# A minibinder on the helical face of a bacterial HPt domain

The surface this binder covered was a largely helical face of a bacterial HPt domain-containing protein. Phenylalanines, an isoleucine and a methionine formed a hydrophobic center, with polar and charged side chains around the rim.

Target sequence: MIYGKKSMNKQEIEFQESFLIIQKNYILKLQKQILRINIIKTELKADPPDENLLKELYQLAHSICGSSAMFNLLRISDIACELESLLKAILNSNTKYTNQYSQIVDLINQLNNKLSELEN

Starting binder, 67 residues: MSEAEKIINRILKLLEEVLKNGGNLSEETKEEIKEVREEIKELKRKGESPTELAEAVIDEMYRHFVL

Predicted structure:
């Protein structure tokens, strides 16, 4: 019995190397998406809502929620999924935008904080 | 090429699709995710499996894009 089998076999190493290359490219895309999110943040007002900006923000959050999890960026995915859910509720009239504006801004700030942690 | 290596290559192609298309995956791509996941189950029944990372990636794809 081989105790403490911590080394990766050749197949695991090759997959991990390929995954990291693709992940690096995804992080570049993610940076562009969050840049657009930051621009939307500066254009949003607490009142009145801008439905087109909220729809665009929802689409960006949806994309990041699904994709970032695939690339093992789980904290970013959790934040984006929470933002997506909040925006979906607003767009479906299940909650009022004005009550949720500060939470939207807070989630965007959290997203920026987690992205900055990826800066190698 | 082993069955595990073929499955790993399919997962890498799926990752490229996610990179390219984000959350707008075609029905054909979603079907491929299902098929890869089922083939992993079959490999595990034979006592083989792809790497833990590859399996985690396909499980996450299934959860986000298929369910």
């Amino acid at each position: 019995m081989i105790y403490g089998k911590k080394s990766m076999n050749k197949q695991e190493i090759e997959f991990q190397e390929s995954f990291l290359i693709i992940q690096k490219n995804y992080i570049l895309k993610l940076q562009k998406q969050i840049l657009r999110i930051n621009i939307i943040k500066t254009e949003l007002k607490a009142d009145p809502p801008d439905e087109n900006l909220l729809k665009e923000l929802y689409q960006l959050a949806h994309s990041i929620c699904g994709s970032s999890a695939m690339f093992n960026l789980l904290r970013i995915s959790d934040i984006a999924c929470e933002l997506e859910s909040l925006l979906k509720a607003i767009l479906n009239s299940n909650t009022k935008y004005t009550n949720q504006y500060s939470q939207i801004v807070d989630l965007i700030n959290q997203l920026n904080n987690k992205l900055s942690e990826l800066e190698n | 090429m082993s069955e595990a290596e073929k499955i790993i290559n399919r997962i890498l192609k799926l990752l490229e699709e996610v990179l390219k298309n984000g959350g707008n995956l075609s029905e054909e791509t979603k079907e491929e995710i299902k098929e890869v996941r089922e083939e992993i189950k079959e490999l595990k029944r034979k006592g083989e499996s792809p790497t833990e990372l590859a399996e985690a990636v396909i499980d996450e794809m299934y959860r986000h894009f298929v369910l």

The binder's first helix laid Ile8, Ile11, Leu12, Leu15 and Val18 across target Phe15, Phe19, Ile22 and Phe71. Its third helix met target Phe15 and Phe19 through Leu53, Ala54 and Val57, then surrounded target Met70 with Glu60, Met61, His64 and Phe65.

All structures and binding effects here came from computational prediction, not from laboratory measurement. Each round made substitutions in the running best binder, and only improvements were carried forward.

## The helices over the hydrophobic center

In round 1, Leu12Tyr with Met61Gln made the binder engage the target less well in the prediction. Leu12 had rested against target Phe15 and Ser18; the tyrosine kept Ser18 but traded Phe15 for Ile22. Gln61 still met target Met70, although binder His64 no longer did. Either the bulkier ring or the more polar glutamine could have disturbed the packing.

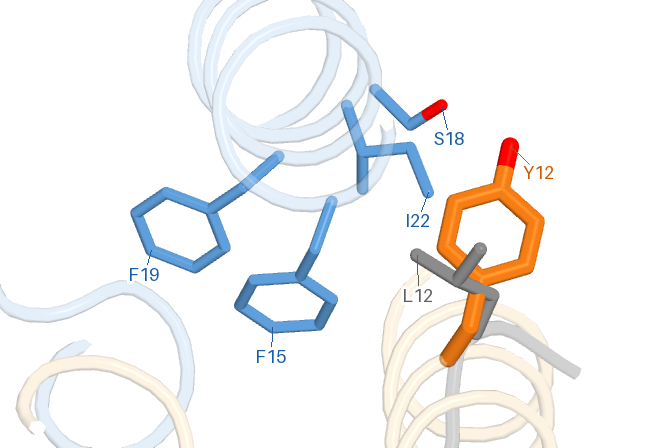
Leu12Tyr near target Phe15, Ser18, Phe19 and Ile22, with the old side chain gray, the new one orange and target residues blue. Here and below, any dashes link polar atoms that lie close in one sampled model; the text follows the consensus of the predictions, so the two can differ.

Round 2 introduced Leu15Phe, and the result was a steep decline in predicted binding. Leu15 had sat among target Phe19, Ile22 and Phe71, and the variant could not be placed reliably on the target. A rigid ring probably did not fit a space that leucine already filled.

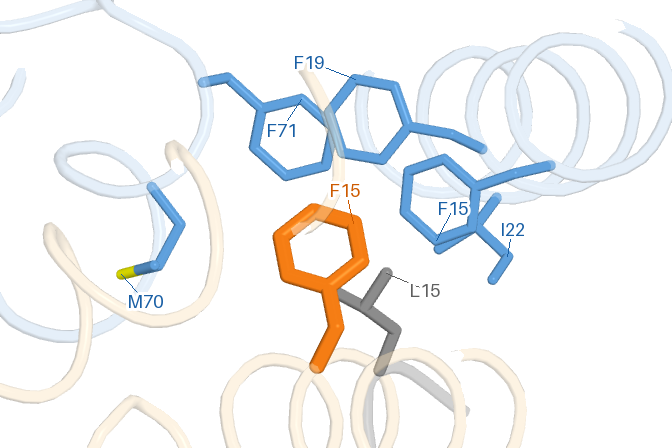
Leu15Phe among target Phe15, Phe19, Ile22, Met70 and Phe71.

## The loop and the helix flanks

The Gly22Pro variant of round 3 was modelled as a much weaker binder. This loop glycine had only brushed target Lys29, Ser63 and Ser67, yet no convincing complex emerged without it. Proline restricts the backbone far more than glycine, so the loop's shape may have suffered.

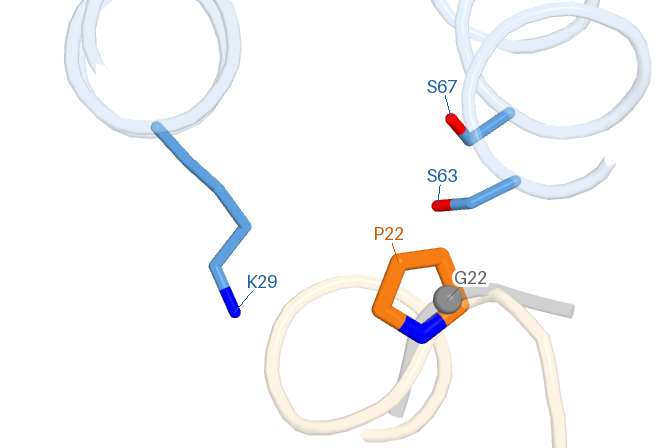
Gly22Pro beside target Lys29, Ser63 and Ser67.

In round 4, Ser2Asp with Glu60Ile made predicted binding far weaker. Ser2 had grazed target Gln11, while Glu60 had lain against target Met70. The variant's docking was uncertain, and although position 60 had been more involved in the interface, the two effects could not be separated.

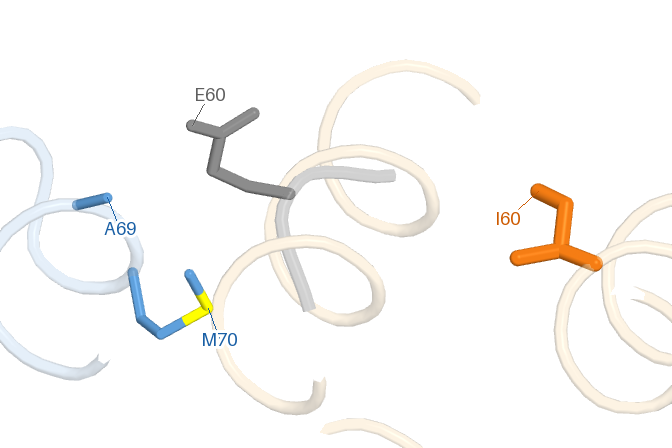
Glu60Ile, overlaid on the earlier design's pose, with target Ala69 and Met70.

When the binder took on Glu16Ala in round 5, its expected engagement was badly impaired. Glu16 had leaned on target Ile22, and the alanine variant found no dependable binding position. Glutamate's methylene groups can cover a hydrophobic neighbor beyond alanine's reach, though one contact hardly explained so large a loss.

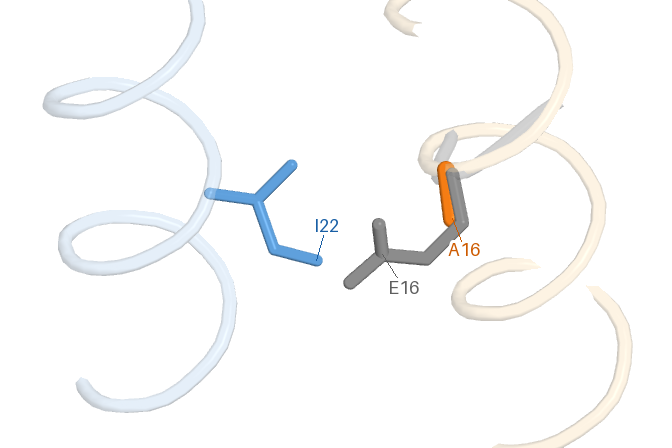
Glu16Ala next to target Ile22.

In round 6, Gly23Asp gave a design predicted to bind far better. The glycine had scarcely reached target Ser67, whereas the aspartate formed a hydrogen bond with target His62, plausibly anchoring the loop to the polar rim. The gain came even though binder His64 lost target Cys65 and binder Glu5 approached the similarly charged target Glu14. This became the running best.

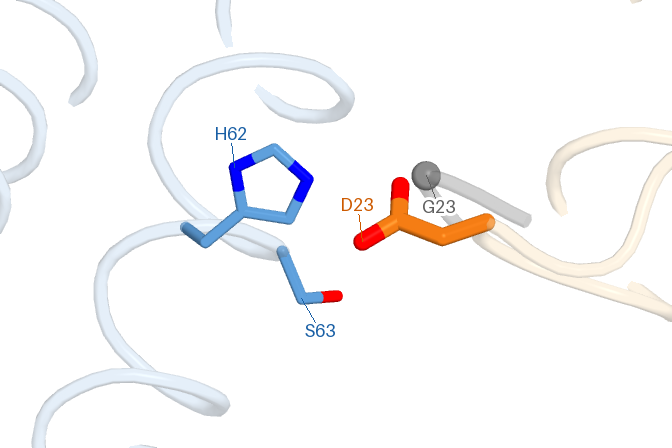
Gly23Asp with target His62 and Ser63.

## The middle of the third helix

Introducing Asp59Glu in round 7 brought no real shift in computed binding. Neither acid held a steady contact with the target, so an extra methylene presumably mattered little. Binder Val18 picked up target Phe71, but the substitution was not kept.

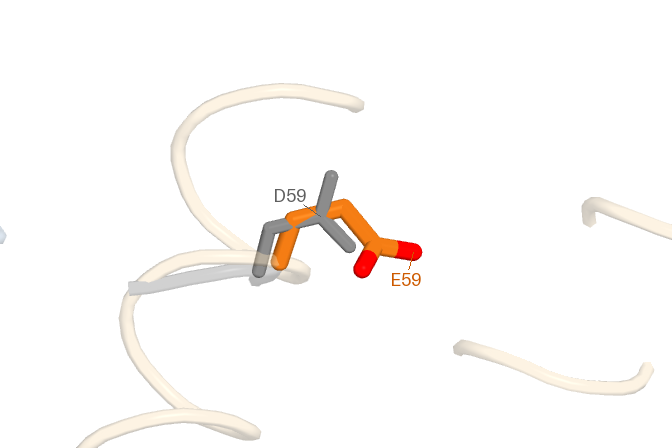
Asp59Glu, with no target residue close enough to be drawn.

Round 8 built Glu60Lys from the running best, and it was much the weaker binder in the prediction. Glu60 had lain across target Ala69 and Met70; with lysine, no trustworthy arrangement of the two proteins appeared. Both target residues are uncharged, so these contacts offered no simple electrostatic explanation.

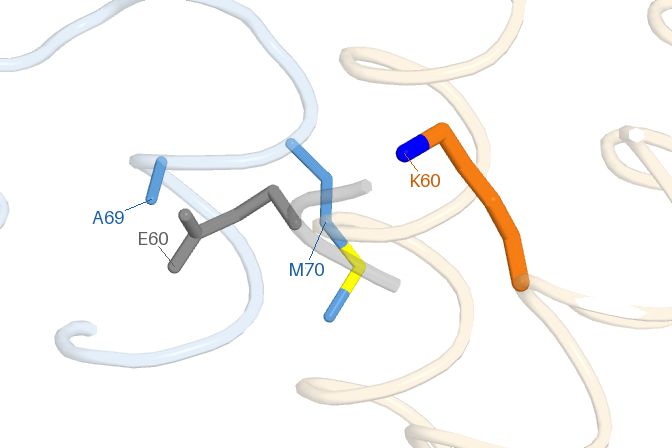
Glu60Lys, overlaid on the earlier design's pose, with target Ala69 and Met70.

## Around target Phe15 and Phe19

Ile11Trp with Glu16Trp made modelled binding weaker in round 9. Trp11 kept target Phe15 and added Phe19, while Trp16 kept target Ile22 and added Ile21 and Asn25. Binder Val18 gained target Phe71, but binder Leu12 lost target Phe15. The large rings touched more of the target, perhaps at the expense of the close fit around them.

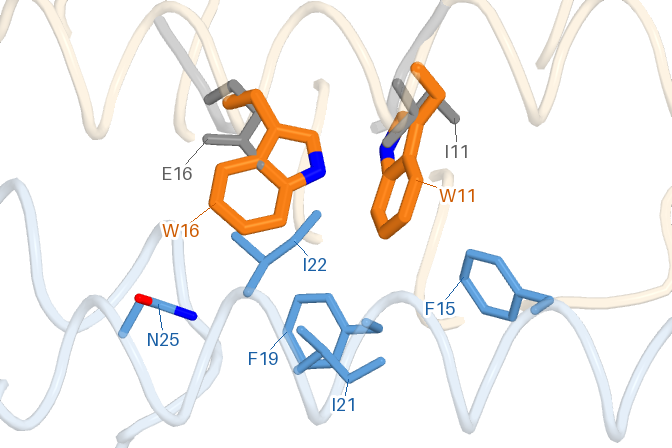
Ile11Trp and Glu16Trp with target Phe15, Phe19, Ile21, Ile22 and Asn25.

With Pro50Ala and Leu53Glu in round 10, the binder's predicted engagement was roughly preserved. It docked differently, however. Leu53 had contacted target Phe15, Phe19 and Asn72, whereas Glu53 lay against target Tyr26 and Phe71, with a salt bridge to Lys29 and a hydrogen bond to Ser67. Position 50 moved from skimming target Gln11 to skimming target His62. The new pose may have spared the carboxylate from burial against the original phenylalanines, so the tie did not show that glutamate suited that site. The running best stayed.

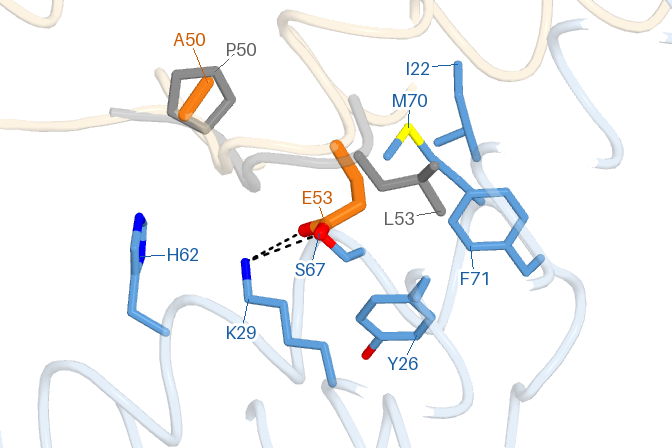
Leu53Glu and Pro50Ala, with the old binder overlaid on the new pose, near target Tyr26, Lys29, His62, Ser67 and Phe71.

In round 11, Glu5Lys with Leu12Ala left a design expected to bind worse. Lys5 removed the like-charge pairing with target Glu14 but made only glancing contact with it and target Gln11. Leu12 had covered target Phe15, Ser18 and Ile22, while alanine hardly reached Phe15 and Ile22. Lost packing seemed the likelier cause, though neither substitution was tried alone.

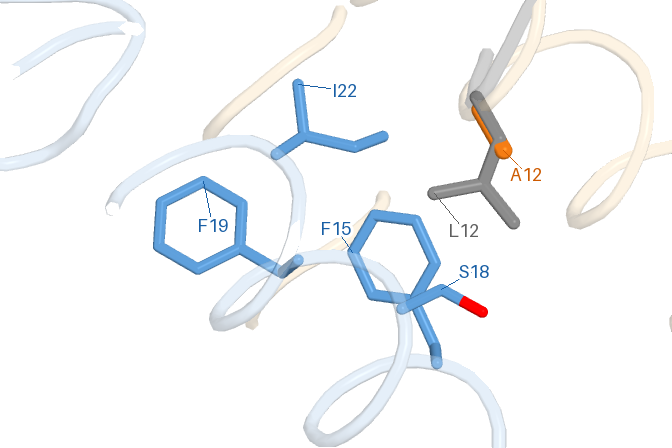
Leu12Ala with target Phe15, Ser18, Phe19 and Ile22.

## The rim near the target's amino terminus

Round 12 introduced Glu52Arg and produced no appreciable shift in predicted binding. Glu52 had formed a salt bridge with target Lys6, and arginine found no lasting partner. That bridge apparently contributed little, as is common for ion pairs exposed to water. Glu52 stayed.

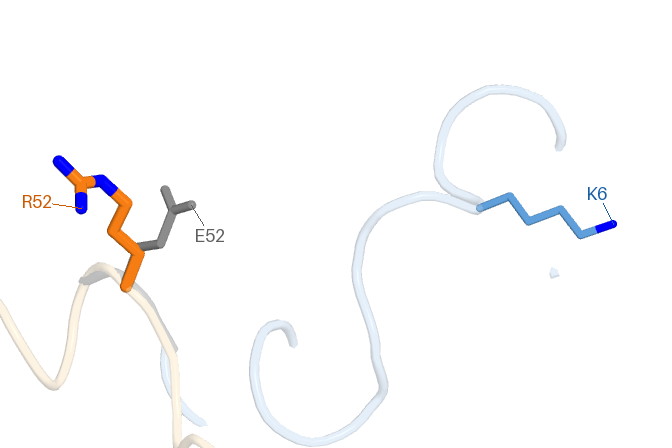
Glu52Arg near target Lys6.

The round 13 variant, carrying Ile8Gln and Thr51Ala, was computed to be the stronger binder. Ile8 had rested on target Gln11 and Phe15; glutamine retained Phe15 and hydrogen-bonded to the backbone of Gln11, a plausible fit where hydrophobic center met polar rim. Ala51 kept target Glu12 but gave up Gln11. Binder Glu5 also gained target Gln11, and binder Leu12 gained target Phe19. Both substitutions entered the running best, and the credit belonged to the pair.

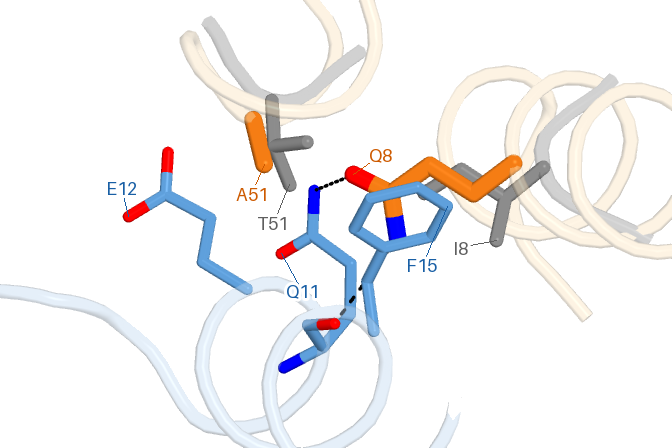
Ile8Gln and Thr51Ala with target Gln11, Glu12 and Phe15.

## The surface around target Met70

In round 14, Gln8Thr with His64Tyr made predicted binding essentially no different. Thr8 still touched target Phe15 but lost the backbone hydrogen bond. Tyr64 kept target Gly66 and Met70, adding packing and a hydrogen bond with target His62. Elsewhere, binder Ala51 gained a backbone hydrogen bond to target Gln11, binder Val18 gained target Phe71, and binder Leu15 lost target Met70. Gains and losses may have cancelled, and neither substitution was kept.

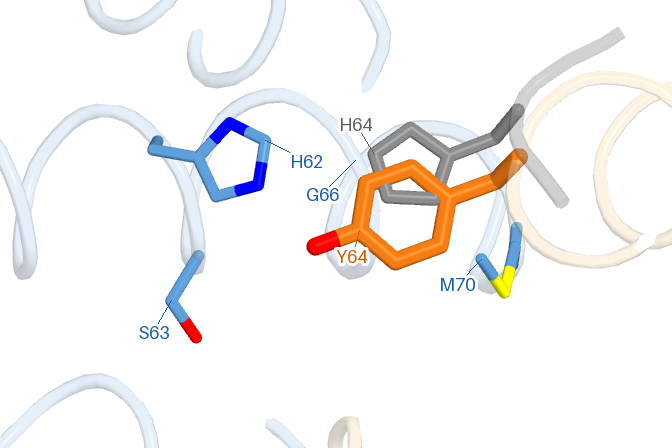
His64Tyr with target His62, Ser63, Gly66 and Met70.

When the binder took on Glu60Arg in round 15, its modelled engagement was enhanced. Arginine preserved the contacts with target Ala69 and Met70, reached target Leu74, and hydrogen-bonded to both target Asn72 and the backbone of Ala69. Since lysine had fared so poorly, positive charge alone was an unlikely reason. More probably, the longer side chain and flat guanidinium group could bridge two acceptors. Arg60 joined the running best.

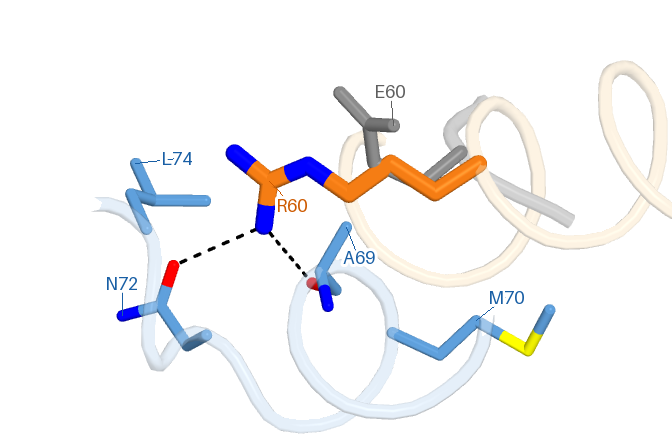
Glu60Arg with target Ala69, Met70, Asn72 and Leu74.

In round 16, Arg60Phe yielded a design predicted to bind far worse. No reliable complex remained to inspect. A phenyl ring cannot supply arginine's hydrogen bonds to target Ala69 and Asn72, and its rigid bulk may have fitted this edge poorly. Arg60 was retained.

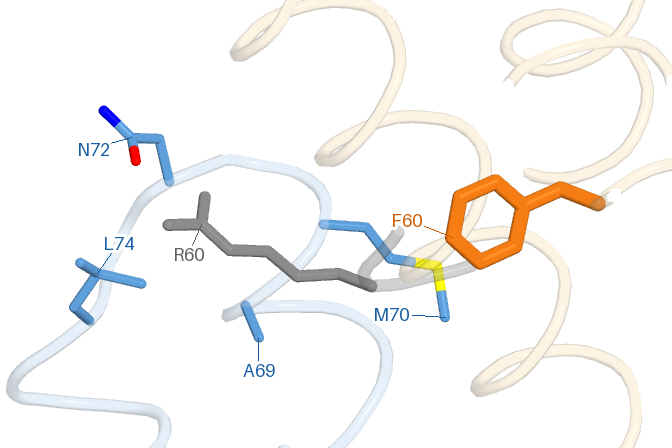
Arg60Phe, overlaid on the earlier design's pose, with target Ala69, Met70, Asn72 and Leu74.

## The whole interface

The best design was that of round 15, carrying Ile8Gln, Gly23Asp, Thr51Ala and Glu60Arg. It was predicted to bind far better than the start, with a confidently modelled interface.

Final sequence: MSEAEKIQNRILKLLEEVLKNGDNLSEETKEEIKEVREEIKELKRKGESPAELAEAVIDRMYRHFVL

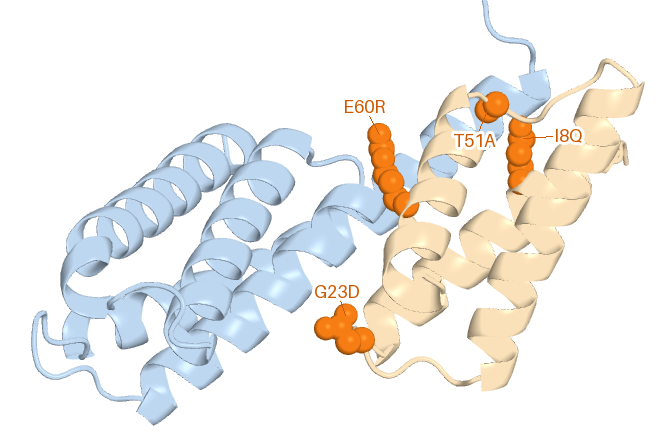
The final complex, with the target pale blue, the binder pale orange and the side chains that differ from the start as orange spheres.

The predictions favored an aliphatic binder core of Ile11, Leu12, Leu15, Leu53, Ala54 and Val57 over target Phe15, Phe19, Ile22 and Phe71, with binder Val18, Met61, His64 and Phe65 around target Met70. At the rim, they favored polar side chains. Aspartate at binder position 23 gave the largest step, although in the final model it rested against target Ser63 without its earlier hydrogen bond to His62. Position 60 did best with arginine reaching target Ala69 and Asn72, and binder Gln8 and Ala51 helped as a pair near target Gln11 and Glu12.

The predictions disfavored phenylalanine at binder position 15, alanine at 16, proline at 22, and lysine or phenylalanine at 60. Paired substitutions also cast doubt on tyrosine or alanine at 12, tryptophans at 11 and 16, and isoleucine at 60. Overall, they favored keeping the core side chains at their original size and adding well-placed hydrogen-bonding groups around them.